The target was an Immunity protein 63 domain-containing protein from the Chryseobacterium group; the sequence used may cover just one domain.

Target sequence: MWYIFDNSNSIGKKGSEGGIILSDFENSNGARITIEQDGNIAPFSVTIGIYNLMFHTYFCSSQEEAISFREETIEKIDDIFNLLKVDNENRNEEWEINFNHKIEEICKN

Starting minibinder, 67 residues: MKEVFEKNGLEIRYSSTIEDKNGEPVYLYSLYDENGRILAYLPEWEPVTDENFDEVVEEYKEKMKLI

This is the structural model for those sequences.
Amino acid sequence: MWYIFDNSNSIGKKGSEGGIILSDFENSNGARITIEQDGNIAPFSVTIGIYNLMFHTYFCSSQEEAISFREETIEKIDDIFNLLKVDNENRNEEWEINFNHKIEEICKN
Amino acid sequence: MKEVFEKNGLEIRYSSTIEDKNGEPVYLYSLYDENGRILAYLPEWEPVTDENFDEVVEEYKEKMKLI
Repeated sequence: MWYIFDNSNSIGKKGSEGGIILSDFENSNGARITIEQDGNIAPFSVTIGIYNLMFHTYFCSSQEEAISFREETIEKIDDIFNLLKVDNENRNEEWEINFNHKIEEICKN
Repeated sequence: MKEVFEKNGLEIRYSSTIEDKNGEPVYLYSLYDENGRILAYLPEWEPVTDENFDEVVEEYKEKMKLI
């Protein structure tokens, strides 16, 4: 389930990229996705954190690109959490390949 | 230019170069754990070296607190 991070208290504050946070969502399974404007590197950024697993930042030129990337990535994060529902004893080589592939898909621009 | 750096069970690999808002190069690196799984994507204005490896790892740890 995706919901607004910290009851919108982060909106308008500086984020990890030095920009102003425009949108900020959290997944109940342990993930966050944040759009910033005017950070240090690019006009817009989308930062993804999967807690205790990884983070990635996508840099782009427009808010539309940032929103599009966010919407695509939400689905990939949901897929990762579905893979994580598999009990450790049932995580075979096929599971490992699928899991690593999904993580790498998030890191593609 | 060296593109792969390993220390203390971590690996940093050069991925690509982009330009920031001022046209300055930003070097993009990936950080991997000891099992080869990606942990983070790290933009750096200075190339990673064996000498600054620990500083880059500390930047990762600080950024994890903000995520």

The site centred on a target strand carrying F55, H56 and F59, flanked by a loop around I41 and a helix running through E96 and C107. The binder's fourth strand paired with the backbone of target F55, while its helix and C-terminal tail gathered around that side chain. Every structure and binding outcome here was computed, not measured.

## Round 1: Y60->I

As a variant of the starting design, Y60->I was predicted to be a weaker binder. This binder helix position touched target F55 with either side chain, and new contacts appeared elsewhere, with target D38 and N109. The contacts therefore did not explain the decline, though an aromatic ring may fit against F55 better. The starting design remained the incumbent.

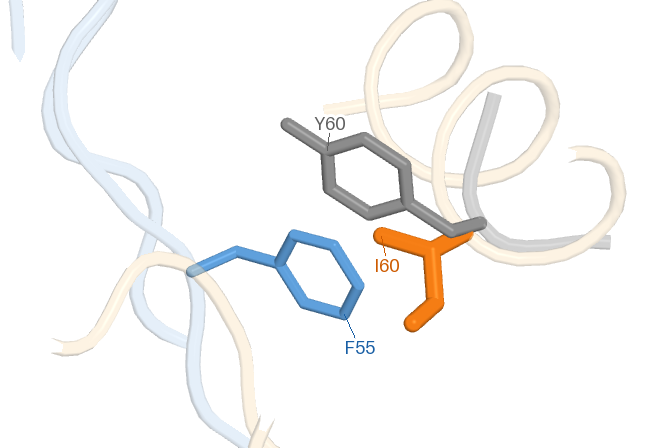
Y60->I beside target F55, with the old side chain in gray, the new one in orange and the target in blue. These views use one predicted model apiece and draw its polar contacts as dashes; the text counts only contacts that most of the models share.

## Round 2: L42->I + I67->L

Against the incumbent, L42->I + I67->L was predicted to make a poorer binder. In the fourth strand, L42 had rested against target F55, whereas isoleucine found no lasting contact. At the tail, L67 kept F55 and reached target G49, and binder M64 picked up target M54. The loss at 42 plausibly outweighed these gains, but neither mutation was tested alone.

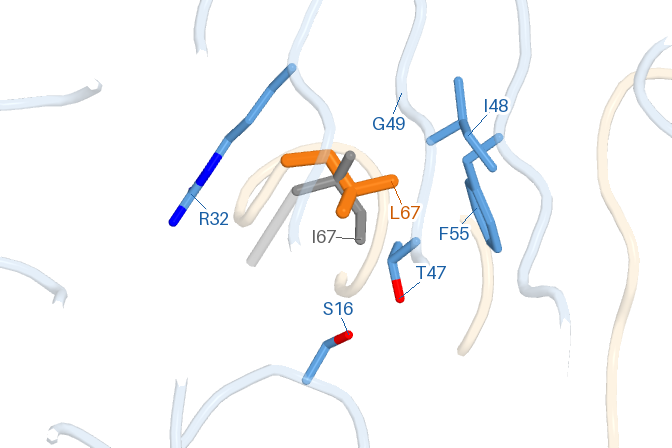
I67->L near target T47, G49 and F55.

## Round 3: I18->V + L39->V

With I18->V + L39->V, the design was expected to bind much less readily. Binder I18 had leaned on target F59, and L39 had shared a backbone hydrogen bond with target F55. The variant could not be placed reliably on the target. Shorter side chains may have loosened the fit at either position.

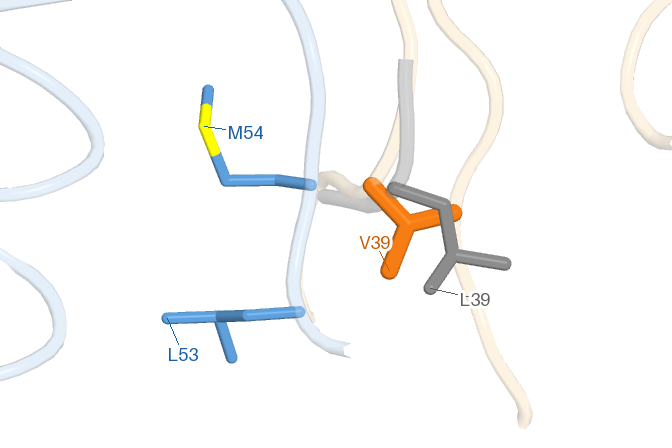
L39->V beside target L53 and M54.

## Round 4: D20->W

The D20->W mutation seemed to hurt predicted binding badly. D20, in the binder's second strand, had lain against target I41, and its neighbour K21 had hydrogen-bonded to the same target loop. With tryptophan, no dependable binding arrangement emerged, perhaps because the bulky ring crowded this close approach.

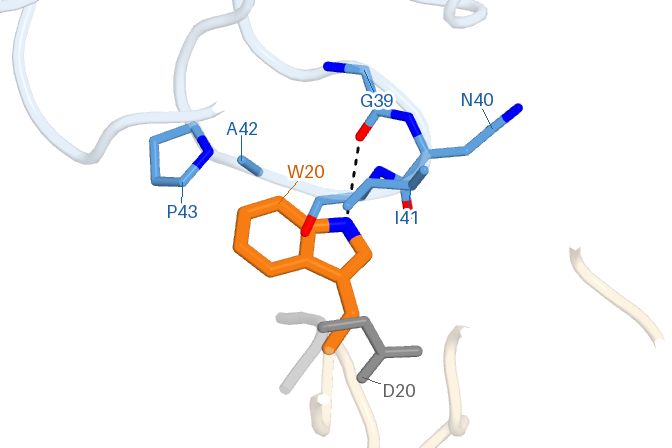
D20->W by target G39, N40, I41 and A42.

## Round 5: R37->D

The R37->D variant was modelled as a far weaker binder than the incumbent. From a binder loop, R37 had formed a salt bridge with target E96, lain along F99 and hydrogen-bonded to N100. Aspartate is much shorter and would bring a negative charge toward E96, a likely reason why the complex became uncertain.

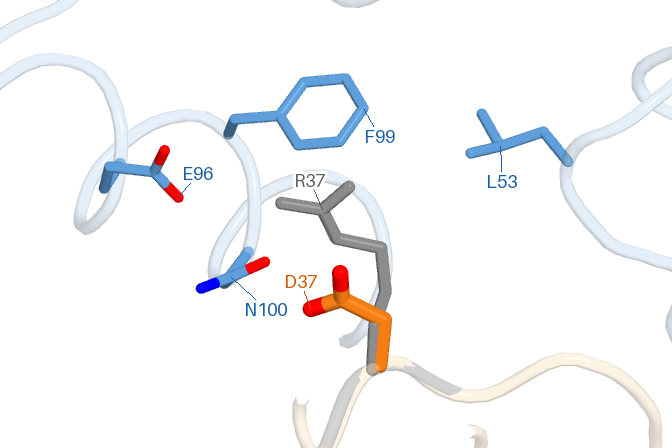
R37->D laid onto the earlier design's pose, near target E96, F99 and N100.

## Round 6: K63->G

Relative to the incumbent, K63->G was predicted to leave a much poorer binder. Binder K63 had both paired with the charge of target E17 and covered part of F55. Glycine can do neither and also tends to destabilize helices, so any of these losses could explain why the variant had no convincing position on the target.

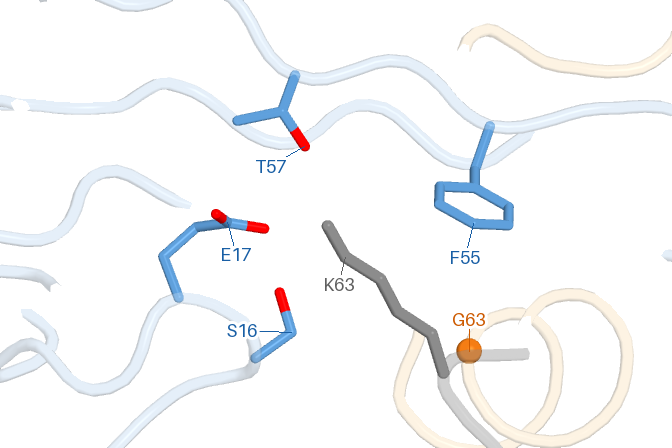
K63->G with target S16, E17, F55 and T57.

## Round 7: P43->L + L66->Y

Carrying P43->L + L66->Y, the design bound far less readily in the prediction. Binder P43 had nestled against target I41 and F59, while L66, at the helix end, had met target S16. Both replacements were larger and might not have fitted, but the modelled complex was too uncertain to single out either.

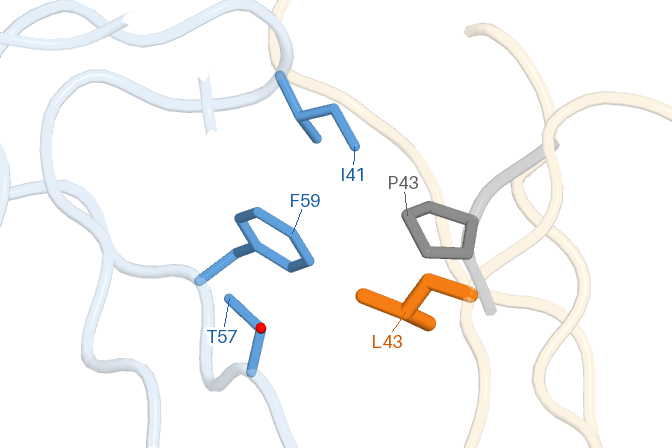
P43->L near target I41, T57 and F59.

## Round 8: M64->Q

The M64->Q mutation appeared to help predicted binding, and the variant became the incumbent. Glutamine, similar in length to methionine but polar at its tip, touched target F55 from the binder's helix as methionine had. The unchanged contacts offered no explanation for the gain.

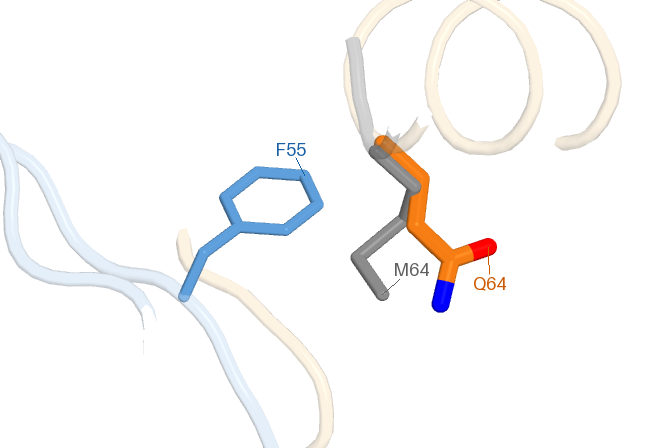
M64->Q beside target F55.

## Round 9: R37->K + A40->I

Built on the new incumbent, R37->K + A40->I was computed to be a far weaker binder. Binder R37 had engaged target E96 and F99, and A40 had sat against F55; the variant's placement was unreliable. Lysine keeps the charge but lacks arginine's flat, hydrogen-bonding head, and isoleucine may be too large beside F55. Either could have been responsible.

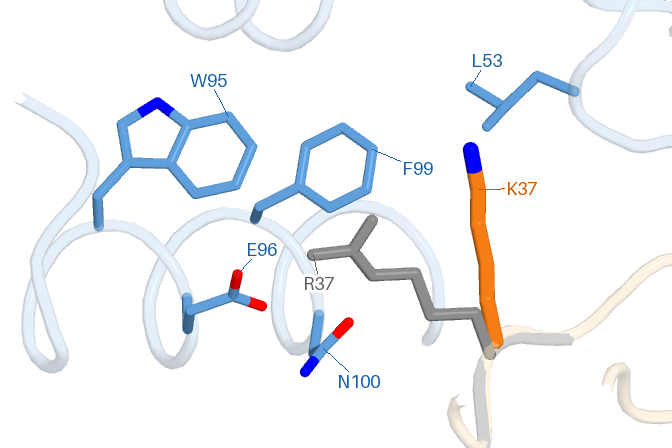
R37->K superimposed on the earlier design's pose, near target E96, F99 and N100.

## Round 10: I67->V

Against the incumbent, I67->V was predicted to give a better binder, and it was carried forward with Q64. The binder's last residue kept its contact with target F55 and added T47, while binder K21 gained a hydrogen bond to the backbone of target D38. The slightly smaller branched side chain may have settled more neatly between T47 and F55.

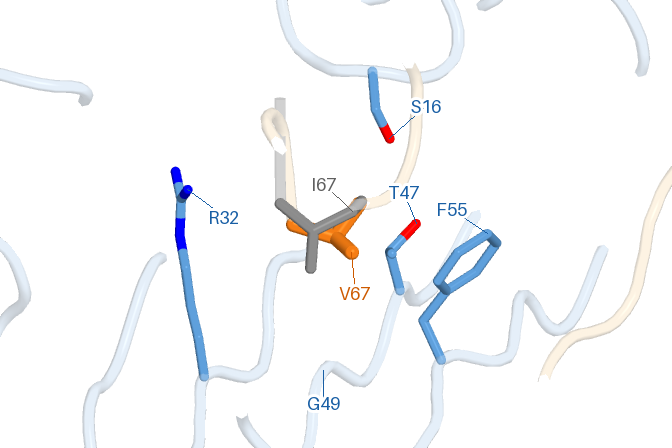
I67->V among target T47, G49 and F55.

## Round 11: L66->P

With L66->P, the design was expected to bind much less readily. In the incumbent, the backbone of binder L66 had hydrogen-bonded to target R32; with proline, no trustworthy complex emerged. Proline fits poorly at a helix's C-terminal end and may have displaced both that backbone and the adjacent V67.

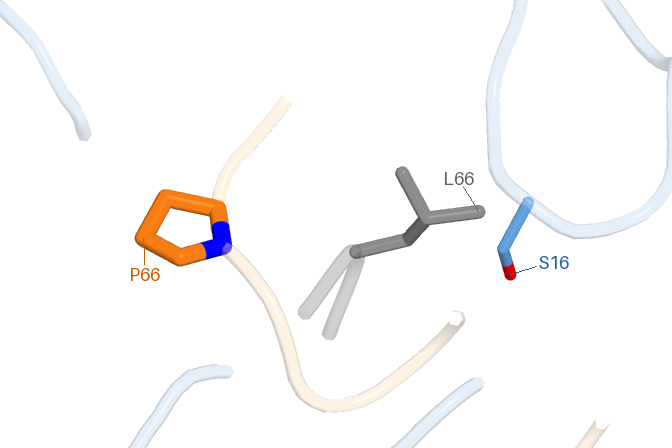
L66->P laid onto the earlier design's pose, beside target S16.

## Round 12: V67->A

The V67->A mutation seemed to do great harm to computed binding. Binder V67 had spanned target T47 and F55, and the alanine variant could not be positioned with any certainty. Smaller was thus not always better here: a lone methyl group was probably too little to fill the space.

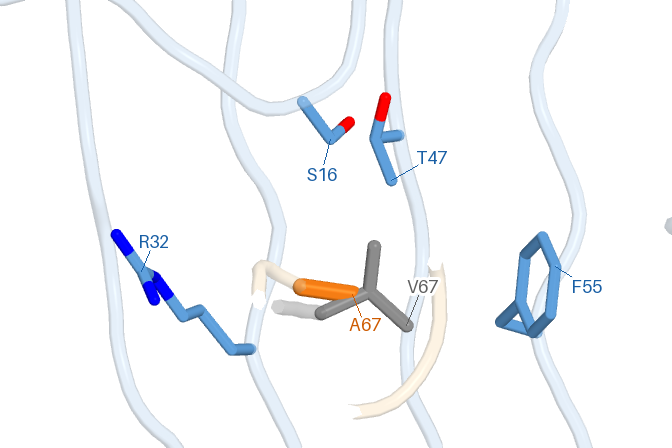
V67->A with target S16, R32, T47 and F55.

## Round 13: R37->F + W45->N

As a variant of the incumbent, R37->F + W45->N was a much weaker predicted binder. Phenylalanine cannot reproduce binder R37's bonds to target E96 and N100, and asparagine offers far less surface than W45 had laid against target N40 and I41. Both flanks may have suffered, though the resulting structure was too doubtful to show it.

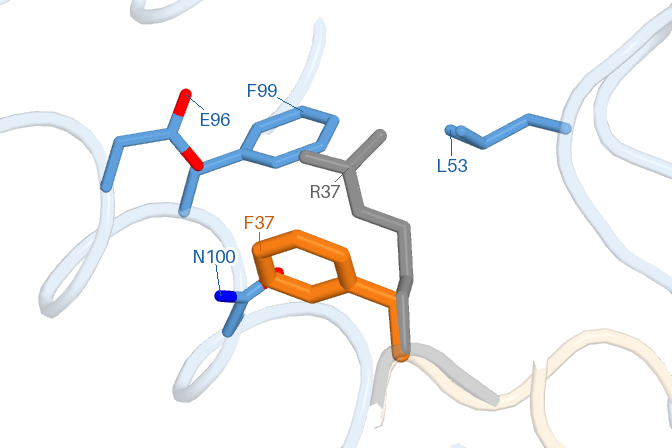
R37->F superimposed on the earlier design's pose, facing target E96, F99 and N100.

## Round 14: D20->P + V67->F

Compared with the incumbent, D20->P + V67->F was predicted to leave a far poorer binder. Binder D20 had touched target I41, and V67 had touched T47 and F55, but the variant found no well-defined place. Proline may have distorted the second strand, or phenylalanine may have overfilled the space at the tail.

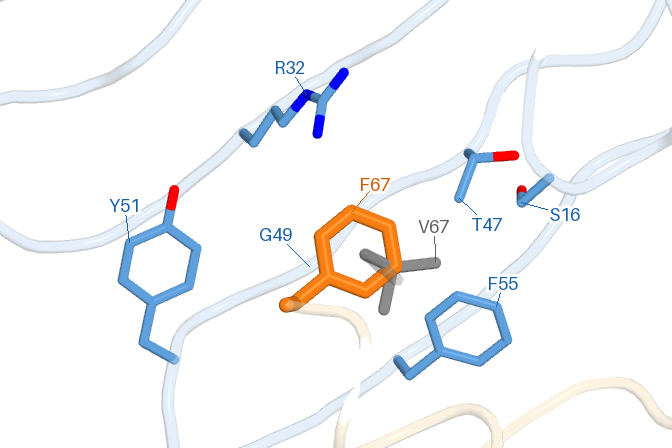
V67->F among target T47, G49, Y51 and F55.

## Round 15: L28->V + E44->R

With L28->V + E44->R, the design was predicted to bind more readily, and both mutations were kept. Binder L28, in the third strand, had only grazed target F59, and V28 made no persistent contact. Neither did position 44, in the fourth strand, before or after.

Elsewhere, binder Y41 replaced I38 against target C107, and the hydrogen bonds from binder K21 to target D38 and from binder R37 to target N100 dropped out. These shifts did not account for the gain, which might have come from altered charge or internal packing.

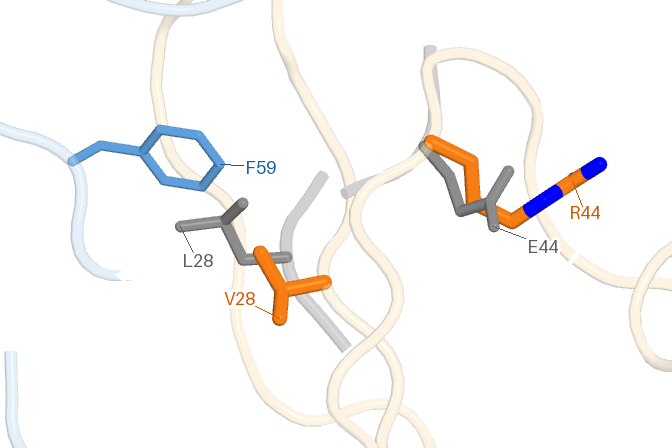
L28->V + E44->R shown with target F59.

## Round 16: L39->R + Y41->S

The L39->R + Y41->S pair seemed to help predicted binding and was retained. Both fourth-strand positions kept their backbone hydrogen bonds with target F55. Binder R39 also lay along target L53 and hydrogen-bonded to the backbone of N52 and L53. S41 hydrogen-bonded to target H56, where tyrosine had rested against H56 and C107, and binder I38 regained C107. The added polar bonds plausibly reinforced the strand pairing, although neither mutation could be credited separately.

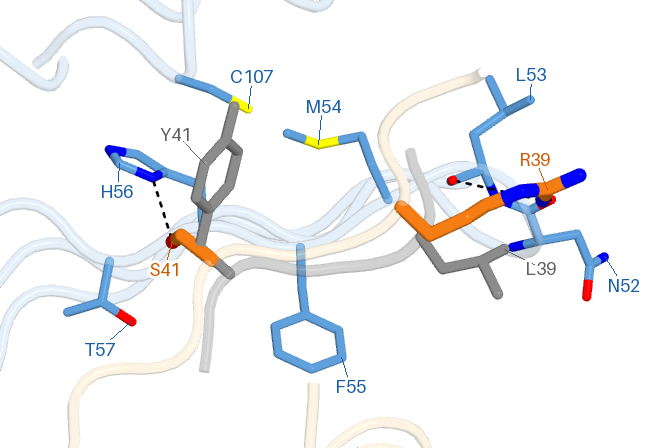
L39->R + Y41->S along target N52, L53, F55, H56 and C107.

## What the predictions favored

The best design came from round 16 and combined L28->V + L39->R + Y41->S + E44->R + M64->Q + I67->V. It was predicted to bind far better than the start, with a confidently modelled interface.

Final sequence: MKEVFEKNGLEIRYSSTIEDKNGEPVYVYSLYDENGRIRASLPRWEPVTDENFDEVVEEYKEKQKLV

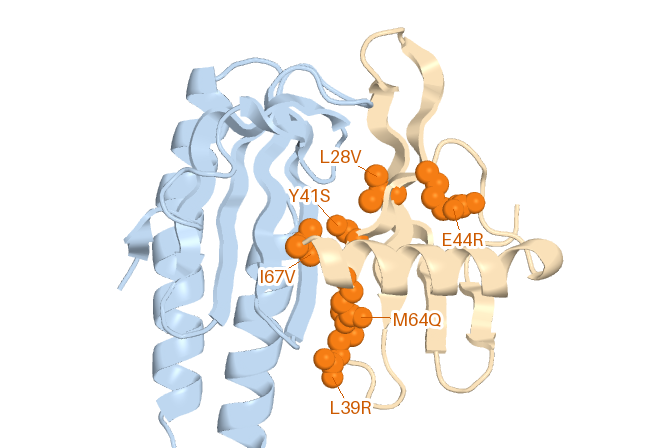
The whole final complex, with the target in pale blue, the binder in pale orange and side chains that differ from the start as orange spheres.

The predictions favored a binder that paired a strand with the backbone of target F55 and surrounded its ring with A40, L42, Y60, K63, Q64 and V67. Single mutations supported tyrosine over isoleucine at 60, glutamine over methionine at 64, and valine over both isoleucine and alanine at 67. Along the paired strand, a long hydrogen-bond donor at 39 together with a small polar residue at 41 was preferred.

Around that core, the favored design held positive side chains, R37 and K63, opposite target E96 and E17. Binder I18, D20, K21, P43 and W45 covered the target's I41 loop and F59.

The clearest things to avoid in the binder were a negative charge at 37, tryptophan's bulk at 20, glycine at 63, proline at 66 and too small a side chain at 67. The other unfavorable mutations came in pairs, so they argued only against those combinations.